Student: The target is the glutamine amidotransferase domain of Aquifex aeolicus GMP synthase: PILVVNFGSQYVQLIARRVRELGVYSEIVHWDTPVEEIKKKNPYGIIFSGGPASVYAEGAPLPDKRIYELGVPILGICYGLQVITHQLGGKVVRSEKQEYGRARLRIIKEDVIFEGIPKESDVWMSHADKVVELPEGFEVLAVSENSPYAVIANREKKIYGFQFHPEVTHTVFGKEMLANFIYGVCKAEKN

The starting design is an 89-residue minibinder: GWEEKKQRVYQLANRIALRVSEGVGEEAMDRYERMFNLKIDLFANIGEYSEEEKQEMIRLMEEIDREPNAYRKMDMFIAFLEEFLRRKQ

The predicted pose of the binder on its target:
Amino acid sequence: PILVVNFGSQYVQLIARRVRELGVYSEIVHWDTPVEEIKKKNPYGIIFSGGPASVYAEGAPLPDKRIYELGVPILGICYGLQVITHQLGGKVVRSEKQEYGRARLRIIKEDVIFEGIPKESDVWMSHADKVVELPEGFEVLAVSENSPYAVIANREKKIYGFQFHPEVTHTVFGKEMLANFIYGVCKAEKN
Amino acid sequence: GWEEKKQRVYQLANRIALRVSEGVGEEAMDRYERMFNLKIDLFANIGEYSEEEKQEMIRLMEEIDREPNAYRKMDMFIAFLEEFLRRKQ
Repeated sequence: PILVVNFGSQYVQLIARRVRELGVYSEIVHWDTPVEEIKKKNPYGIIFSGGPASVYAEGAPLPDKRIYELGVPILGICYGLQVITHQLGGKVVRSEKQEYGRARLRIIKEDVIFEGIPKESDVWMSHADKVVELPEGFEVLAVSENSPYAVIANREKKIYGFQFHPEVTHTVFGKEMLANFIYGVCKAEKN
Repeated sequence: GWEEKKQRVYQLANRIALRVSEGVGEEAMDRYERMFNLKIDLFANIGEYSEEEKQEMIRLMEEIDREPNAYRKMDMFIAFLEEFLRRKQ
């Protein structure tokens, strides 16, 4: 299956629905699910949902760091990108501009995540908190005018992050990006 | 900047959507997705609404937030979103 980790997101069921629409079984799990239970599910990949918290706040939902050691590809969406950044040694801060809106994504490095996707496209962006420093081993794959870290990846570990929401229709090629993660990175089989 | 009403609109709308998602089952996901897309359309156009209109939004969403039944809350929120989006077509 593809596991969708729920950090309290209003989007979580939409993410799971998108995975099923792409032909792969999905299962939603709580962020504090023990790593051993995740391992027993033998997932093709893991998707971290968005969520309302800030990673630097007391009590923020943060998964067991051993999840990153399973060798299972991970995609972090919005808060999920920030969790990955925070837990792996990068830095997340509060944005001066907290805005929901369309943004123009520009791909600056080729990757399987962008197979069949134009160099520029519209995405739905969230700016409550922002990444300002990447963890070691991560690189930027795409940018937008106000988000210099719109898509990041550690390609060796197969860990990706989107600052925007691919699960919503306002991200024009969001379904294709999810398909590229599920099939191109996770090597999932339809089931 | 000075955007207190805009931030309150975002806060209330996101809270309503979360409460709906927590209370409805898989059978309601078509309607939930429609509600969610309308919410995002409102956010994309929020700058076209006056301070008075945002205050009206806040008052109405506070009423919607108090509805305890998630399915009724979803229907109320869809109607709210459709009305405000219609005003700016």

Where do they meet?

Tutor: All structures and binding effects here are computed predictions, not measurements. The binder's first two helices cover a site that includes the target's polar Q10 and Q13, a largely hydrophobic surface formed by Y11, L14, Y100, W124, V168 and H170, and the positively charged R17, R18 and R20.

Student: For the first step, explain briefly how the binder mutation F36->L changes binding.

Tutor: It boosts predicted binding. On binder helix 2, F36 rests against target Q10, Y11, L14 and V168, while leucine keeps only Q10 and Y11. Binder N14 and Y32 also lose some packing, so the contacts alone don't explain the gain. A smaller side chain may simply fit more comfortably. L36 is carried forward.

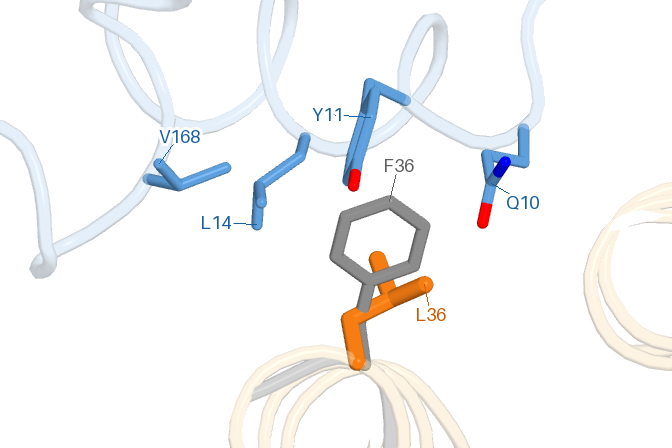
F36->L beside target Q10, Y11, L14 and V168, with the old side chain gray, the new one orange and target residues blue. The close-ups each come from a single predicted structure, whose polar contacts are dashed; the discussion ignores those that don't recur across predictions.

Student: What happens to binding when L18->Y, Y32->R and K39->V are added?

Tutor: It is predicted to fall sharply. On helix 1, tyrosine settles against target G8, which L18 only grazes. On helix 2, however, arginine loses Y32's hydrogen bond to the target's Q10 backbone, and valine cannot replace K39's bond to Q10. Losing these polar links is a plausible cause, though the three effects can't be separated. None is kept.

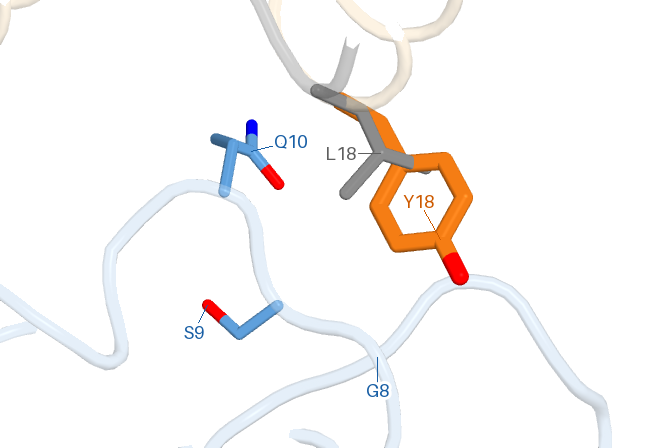
L18->Y near target G8, S9 and Q10.

Student: Does combining M29->Q, D30->K and F43->I reduce binding?

Tutor: Yes, modelled binding drops greatly, so the set is dropped. All three sit on helix 2. Glutamine only brushes target Q13 and R17, which M29 engages. Lysine reverses D30's charge and ends its salt bridge to target R17. Isoleucine keeps F43's contact with target W124 but misses Y100. New contacts from binder K6 and Y10 apparently don't compensate.

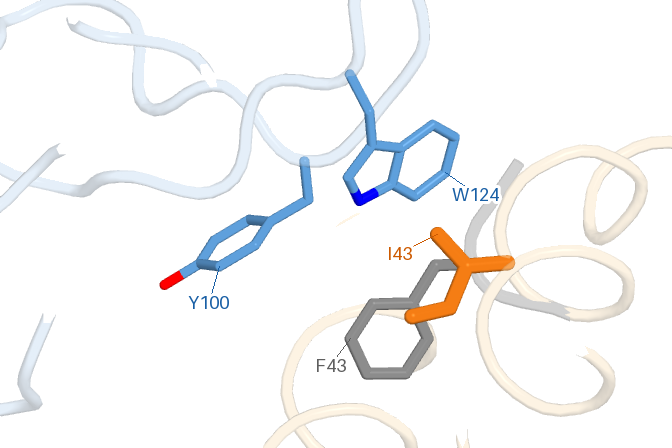
F43->I with target Y100 and W124.

Student: Do N14->D, L36->F and A44->E reduce the binder's affinity?

Tutor: Yes, they reduce predicted affinity. On helix 1, aspartate keeps N14's hydrogen bond to target Q10 but loses the one to Y100. Phenylalanine regains target L14 and V168, and glutamate on helix 2 adds a salt bridge to target R102 while staying on W124. Extra contacts evidently don't guarantee improvement. Undoing the first step probably contributes, and L36 stays.

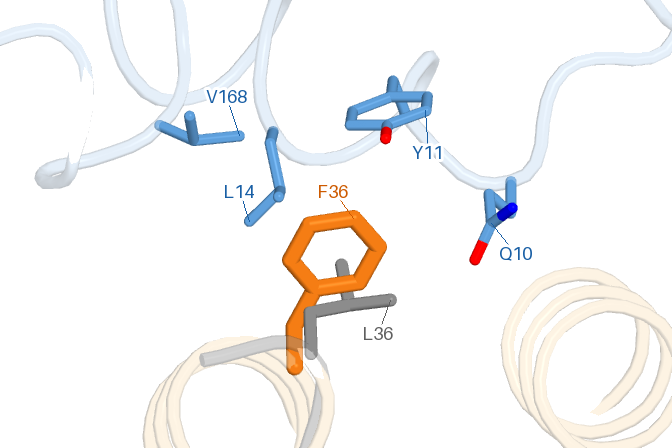
L36->F among target Q10, Y11, L14 and V168.

Student: How does Y32->L alone change binding?

Tutor: It badly erodes predicted binding and isn't kept at this step. Leucine leans on target Q13 but has no hydroxyl to bond with the Q10 backbone. Helix 1 contacts change too: binder N14 switches its Q10 bond to that backbone, Y10 moves from target Y100 to Q10, and Q7 bonds to Y100. This rearrangement may leave target Q10 less well held overall.

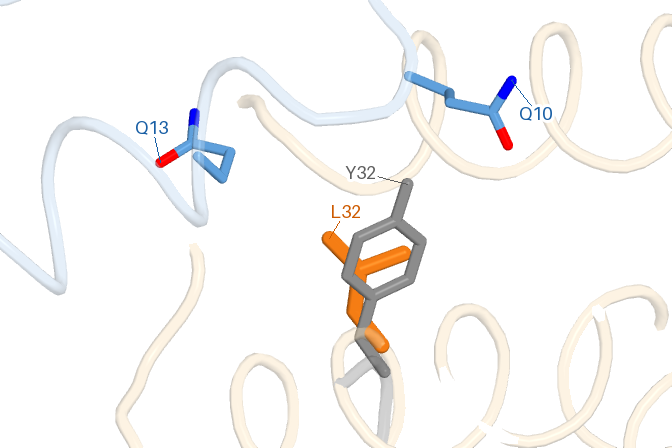
Y32->L beside target Q10 and Q13.

Student: What happens to binding in the P68->R variant?

Tutor: It is expected to stay about the same. Position 68 lies in a binder loop, where neither proline nor arginine makes lasting contact with the target, which probably explains the indifference. The best design so far keeps P68.

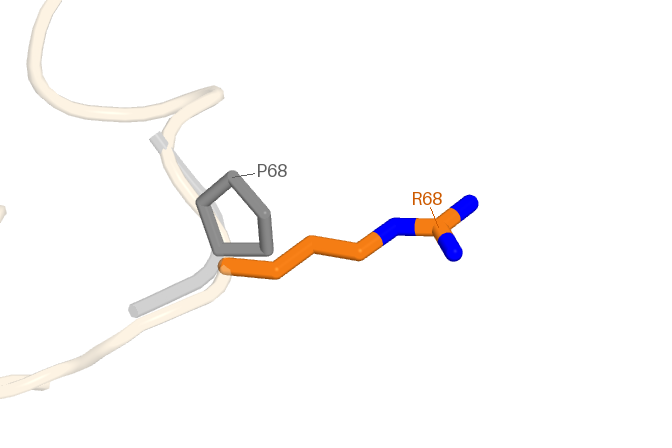
P68->R, with no target residue close enough to draw.

Student: Does the set Q7->M, D30->S and A44->K reduce binding?

Tutor: Yes, computed binding falls a long way. On helix 1, methionine lies against target Q98 and Y100, whereas Q7 hardly reaches Q98. Lysine adds target H170 to A44's contact with W124. Serine trades D30's salt bridge with target R17 for a hydrogen bond. The lost negative charge may outweigh the new packing, but no mutation is isolated, and all are discarded.

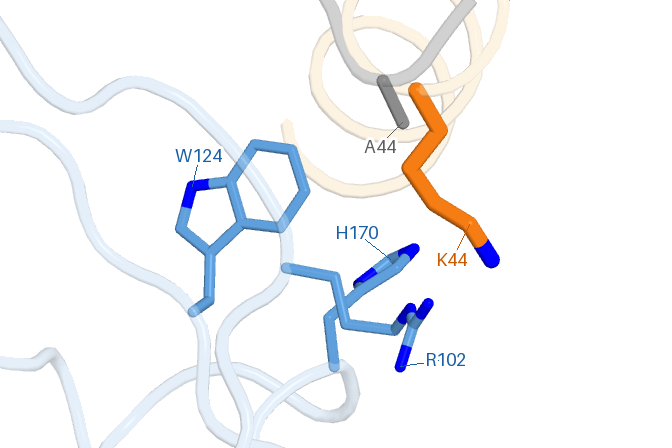
A44->K near target R102, W124 and H170.

Student: Do A17->S, I40->V and F43->W lower affinity for the target?

Tutor: Yes, predicted affinity is much lower, so none stays. Serine on helix 1 loses A17's contact with target Q10. On helix 2, I40 spans target Y11, W124, V168 and H170, while the shorter valine reaches only W124 and H170. Tryptophan keeps target W124 but loses Y100. The binder also shifts on the target, which suggests that side-chain shape at these positions helps seat it.

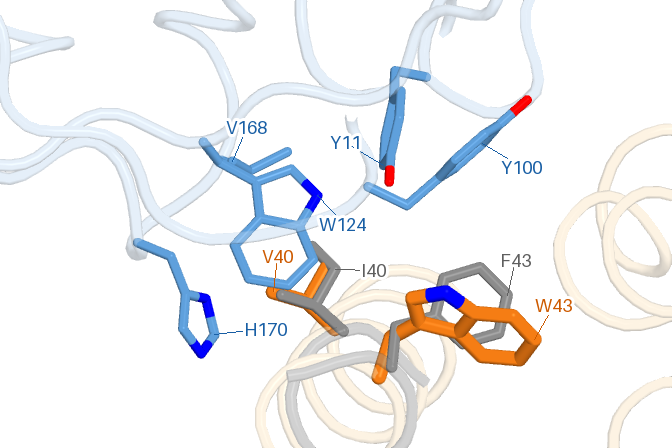
I40->V and F43->W with target Y11, Y100, W124, V168 and H170.

Student: Explain how D30->Y, K39->H and I40->Y change binding.

Tutor: They severely erode modelled binding and are set aside. Binder Y30 still bonds to target R17 and lies against it, but without a charge pair. Histidine loses K39's bond to target Q10. Binder Y40 keeps isoleucine's partners and adds a hydrogen bond to target Y11, yet its neighbors L36 and F43 come off target Q10 and W124, respectively. Crowding and lost polar links could both contribute.

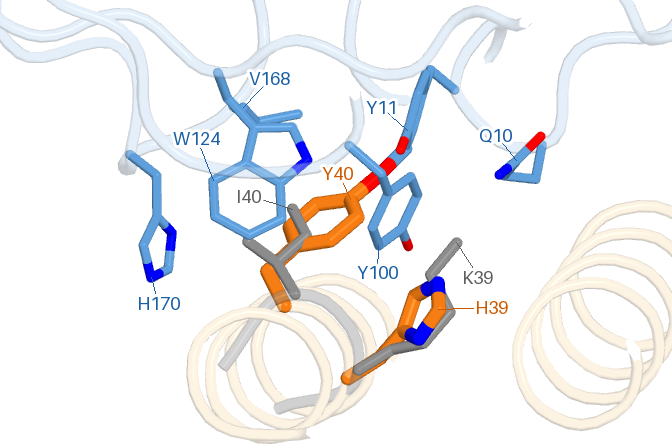
I40->Y and K39->H among target Q10, Y11, Y100, W124, V168 and H170.

Student: What happens with N14->L, L18->H and A44->I?

Tutor: Predicted binding goes down. Leucine touches target Y100 but cannot make N14's hydrogen bonds to Q10 and Y100. Histidine gains a bond to the target's G8 backbone, and isoleucine reaches target R102 as well as W124. Those gains may not repay the loss of asparagine's bonds. The best design so far still carries only F36->L.

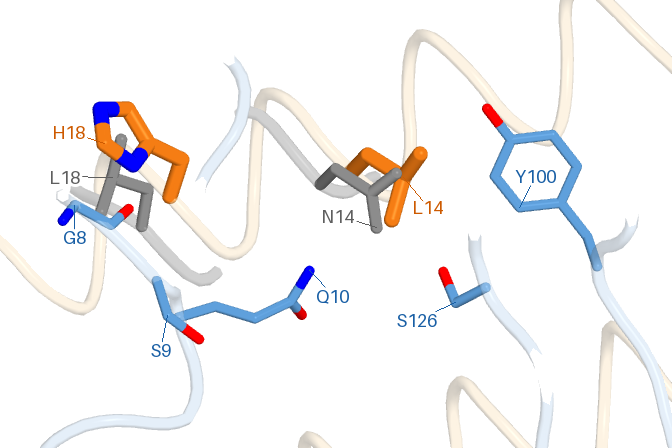
N14->L and L18->H near target G8, S9, Q10, Y100 and S126.

Student: Does combining Y10->M, D30->M and D41->L reduce binding?

Tutor: Yes, heavily, according to the prediction, and the set is rejected. On helix 1, M10 still meets target Y100 as Y10 does, though binder F43 loses that contact. On helix 2, M30 gives up the salt bridge to target R17, and L41 merely rests on target H170, where D41 makes a hydrogen bond. Nonpolar replacements seem poorly suited to these polar partners.

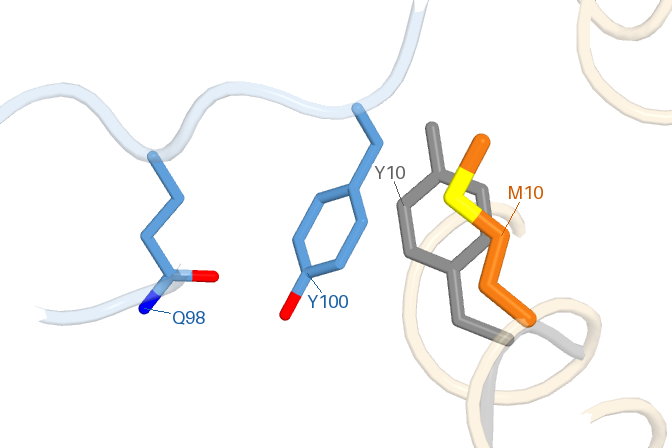
Y10->M beside target Q98 and Y100.

Student: Does L18->Y by itself reduce affinity?

Tutor: Yes, it reduces computed affinity, so L18 remains. Tyrosine turns a glancing contact with target G8 into packing, and binder L36 gains target L14, so the contacts don't explain the decline. It is milder than in the second step, suggesting that Y32->R, K39->V or both do further harm there.

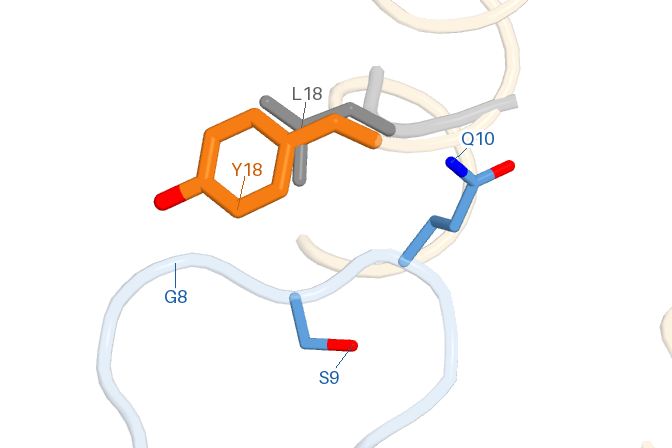
L18->Y with target G8, S9 and Q10.

Student: Briefly, how do Q7->L, E26->I and A44->Q change binding?

Tutor: They erode predicted binding and aren't retained. Leucine, like Q7, only skims target Q98. Isoleucine removes the salt bridge between E26, in a binder loop, and target R20. Glutamine touches target H170 as well as W124, while binder F43 loses target Y100. Either loss could matter.

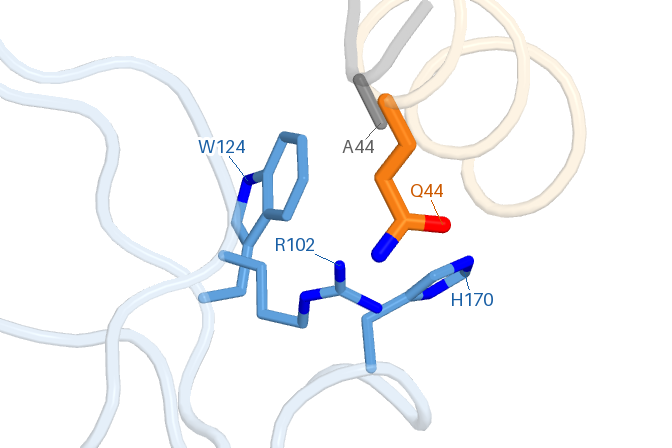
A44->Q near target R102, W124 and H170.

Student: What happens to binding in the L36->Y variant?

Tutor: It is expected to go down steeply. Tyrosine keeps leucine's contacts with target Q10 and Y11 and adds L14, but its hydroxyl gains no hydrogen bond to the target. Both aromatic residues trail leucine here, so bulk may be unwelcome, and an unpaired polar group more so. L36 stays.

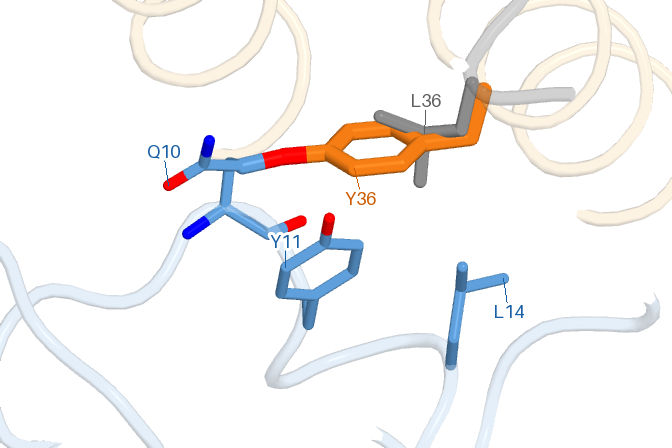
L36->Y beside target Q10, Y11 and L14.

Student: Does the combination Y32->L, G47->N and Q55->E reduce binding?

Tutor: No, it increases predicted binding, and all three are kept. Leucine again swaps the bond to the target's Q10 backbone for contact with Q13. This time binder S21 bonds to that backbone, and both S21 and L18 close against Q10, though L36 leaves it. That may make up for the missing tyrosine. Neither position 47 on helix 2 nor 55 on helix 3 has a stable target contact, before or after. Since Y32->L alone fares far worse, one or both presumably help indirectly, but the contacts don't show how.

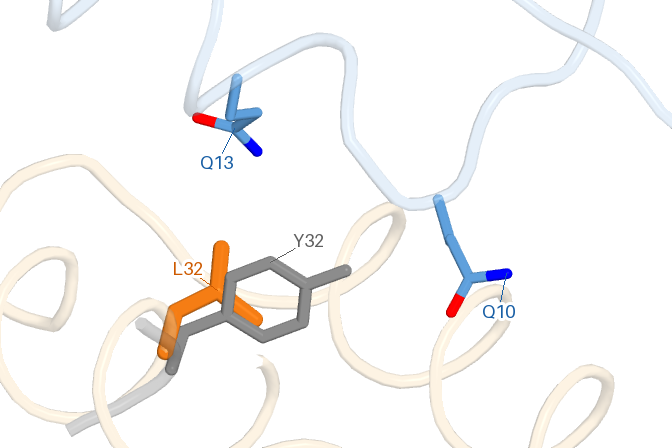
Y32->L with target Q10 and Q13.

Student: Which design is best overall?

Tutor: The one carrying F36->L, Y32->L, G47->N and Q55->E. Its predicted binding is far better than the starting design's, and its interface is modelled with confidence: GWEEKKQRVYQLANRIALRVSEGVGEEAMDRLERMLNLKIDLFANINEYSEEEKEEMIRLMEEIDREPNAYRKMDMFIAFLEEFLRRKQ

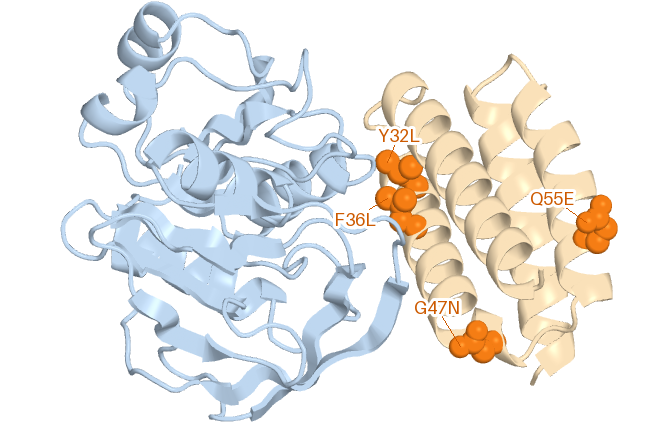
The final complex, with the target pale blue, the binder pale orange and side chains that differ from the start as orange spheres.

Student: So what does this target want from a binder?

Tutor: The predictions favor surrounding target Q10 with hydrogen-bonding side chains, here binder N14, S21 and K39, backed by packing from A17 and L18. They favor medium-sized aliphatic residues at binder 36 and 40, with leucine on target Y11 and L14 and isoleucine across Y11, W124, V168 and H170. Binder F43 bridges target Y100 and W124, with small A44 alongside. Acidic residues complete the interface: binder D30 and E33 pair with target R17, E33 also with R18, and D41 bonds to H170.

They disfavor aromatics at binder 36 and tyrosine at 18. Sets that remove D30's charge, replace N14 or K39, reshape I40 or F43, or enlarge A44 also fare worse, though those mutations are never isolated. Leucine at binder 32 is favored only alongside N47 and E55, in a model where S21 takes over the bond to the target's Q10 backbone.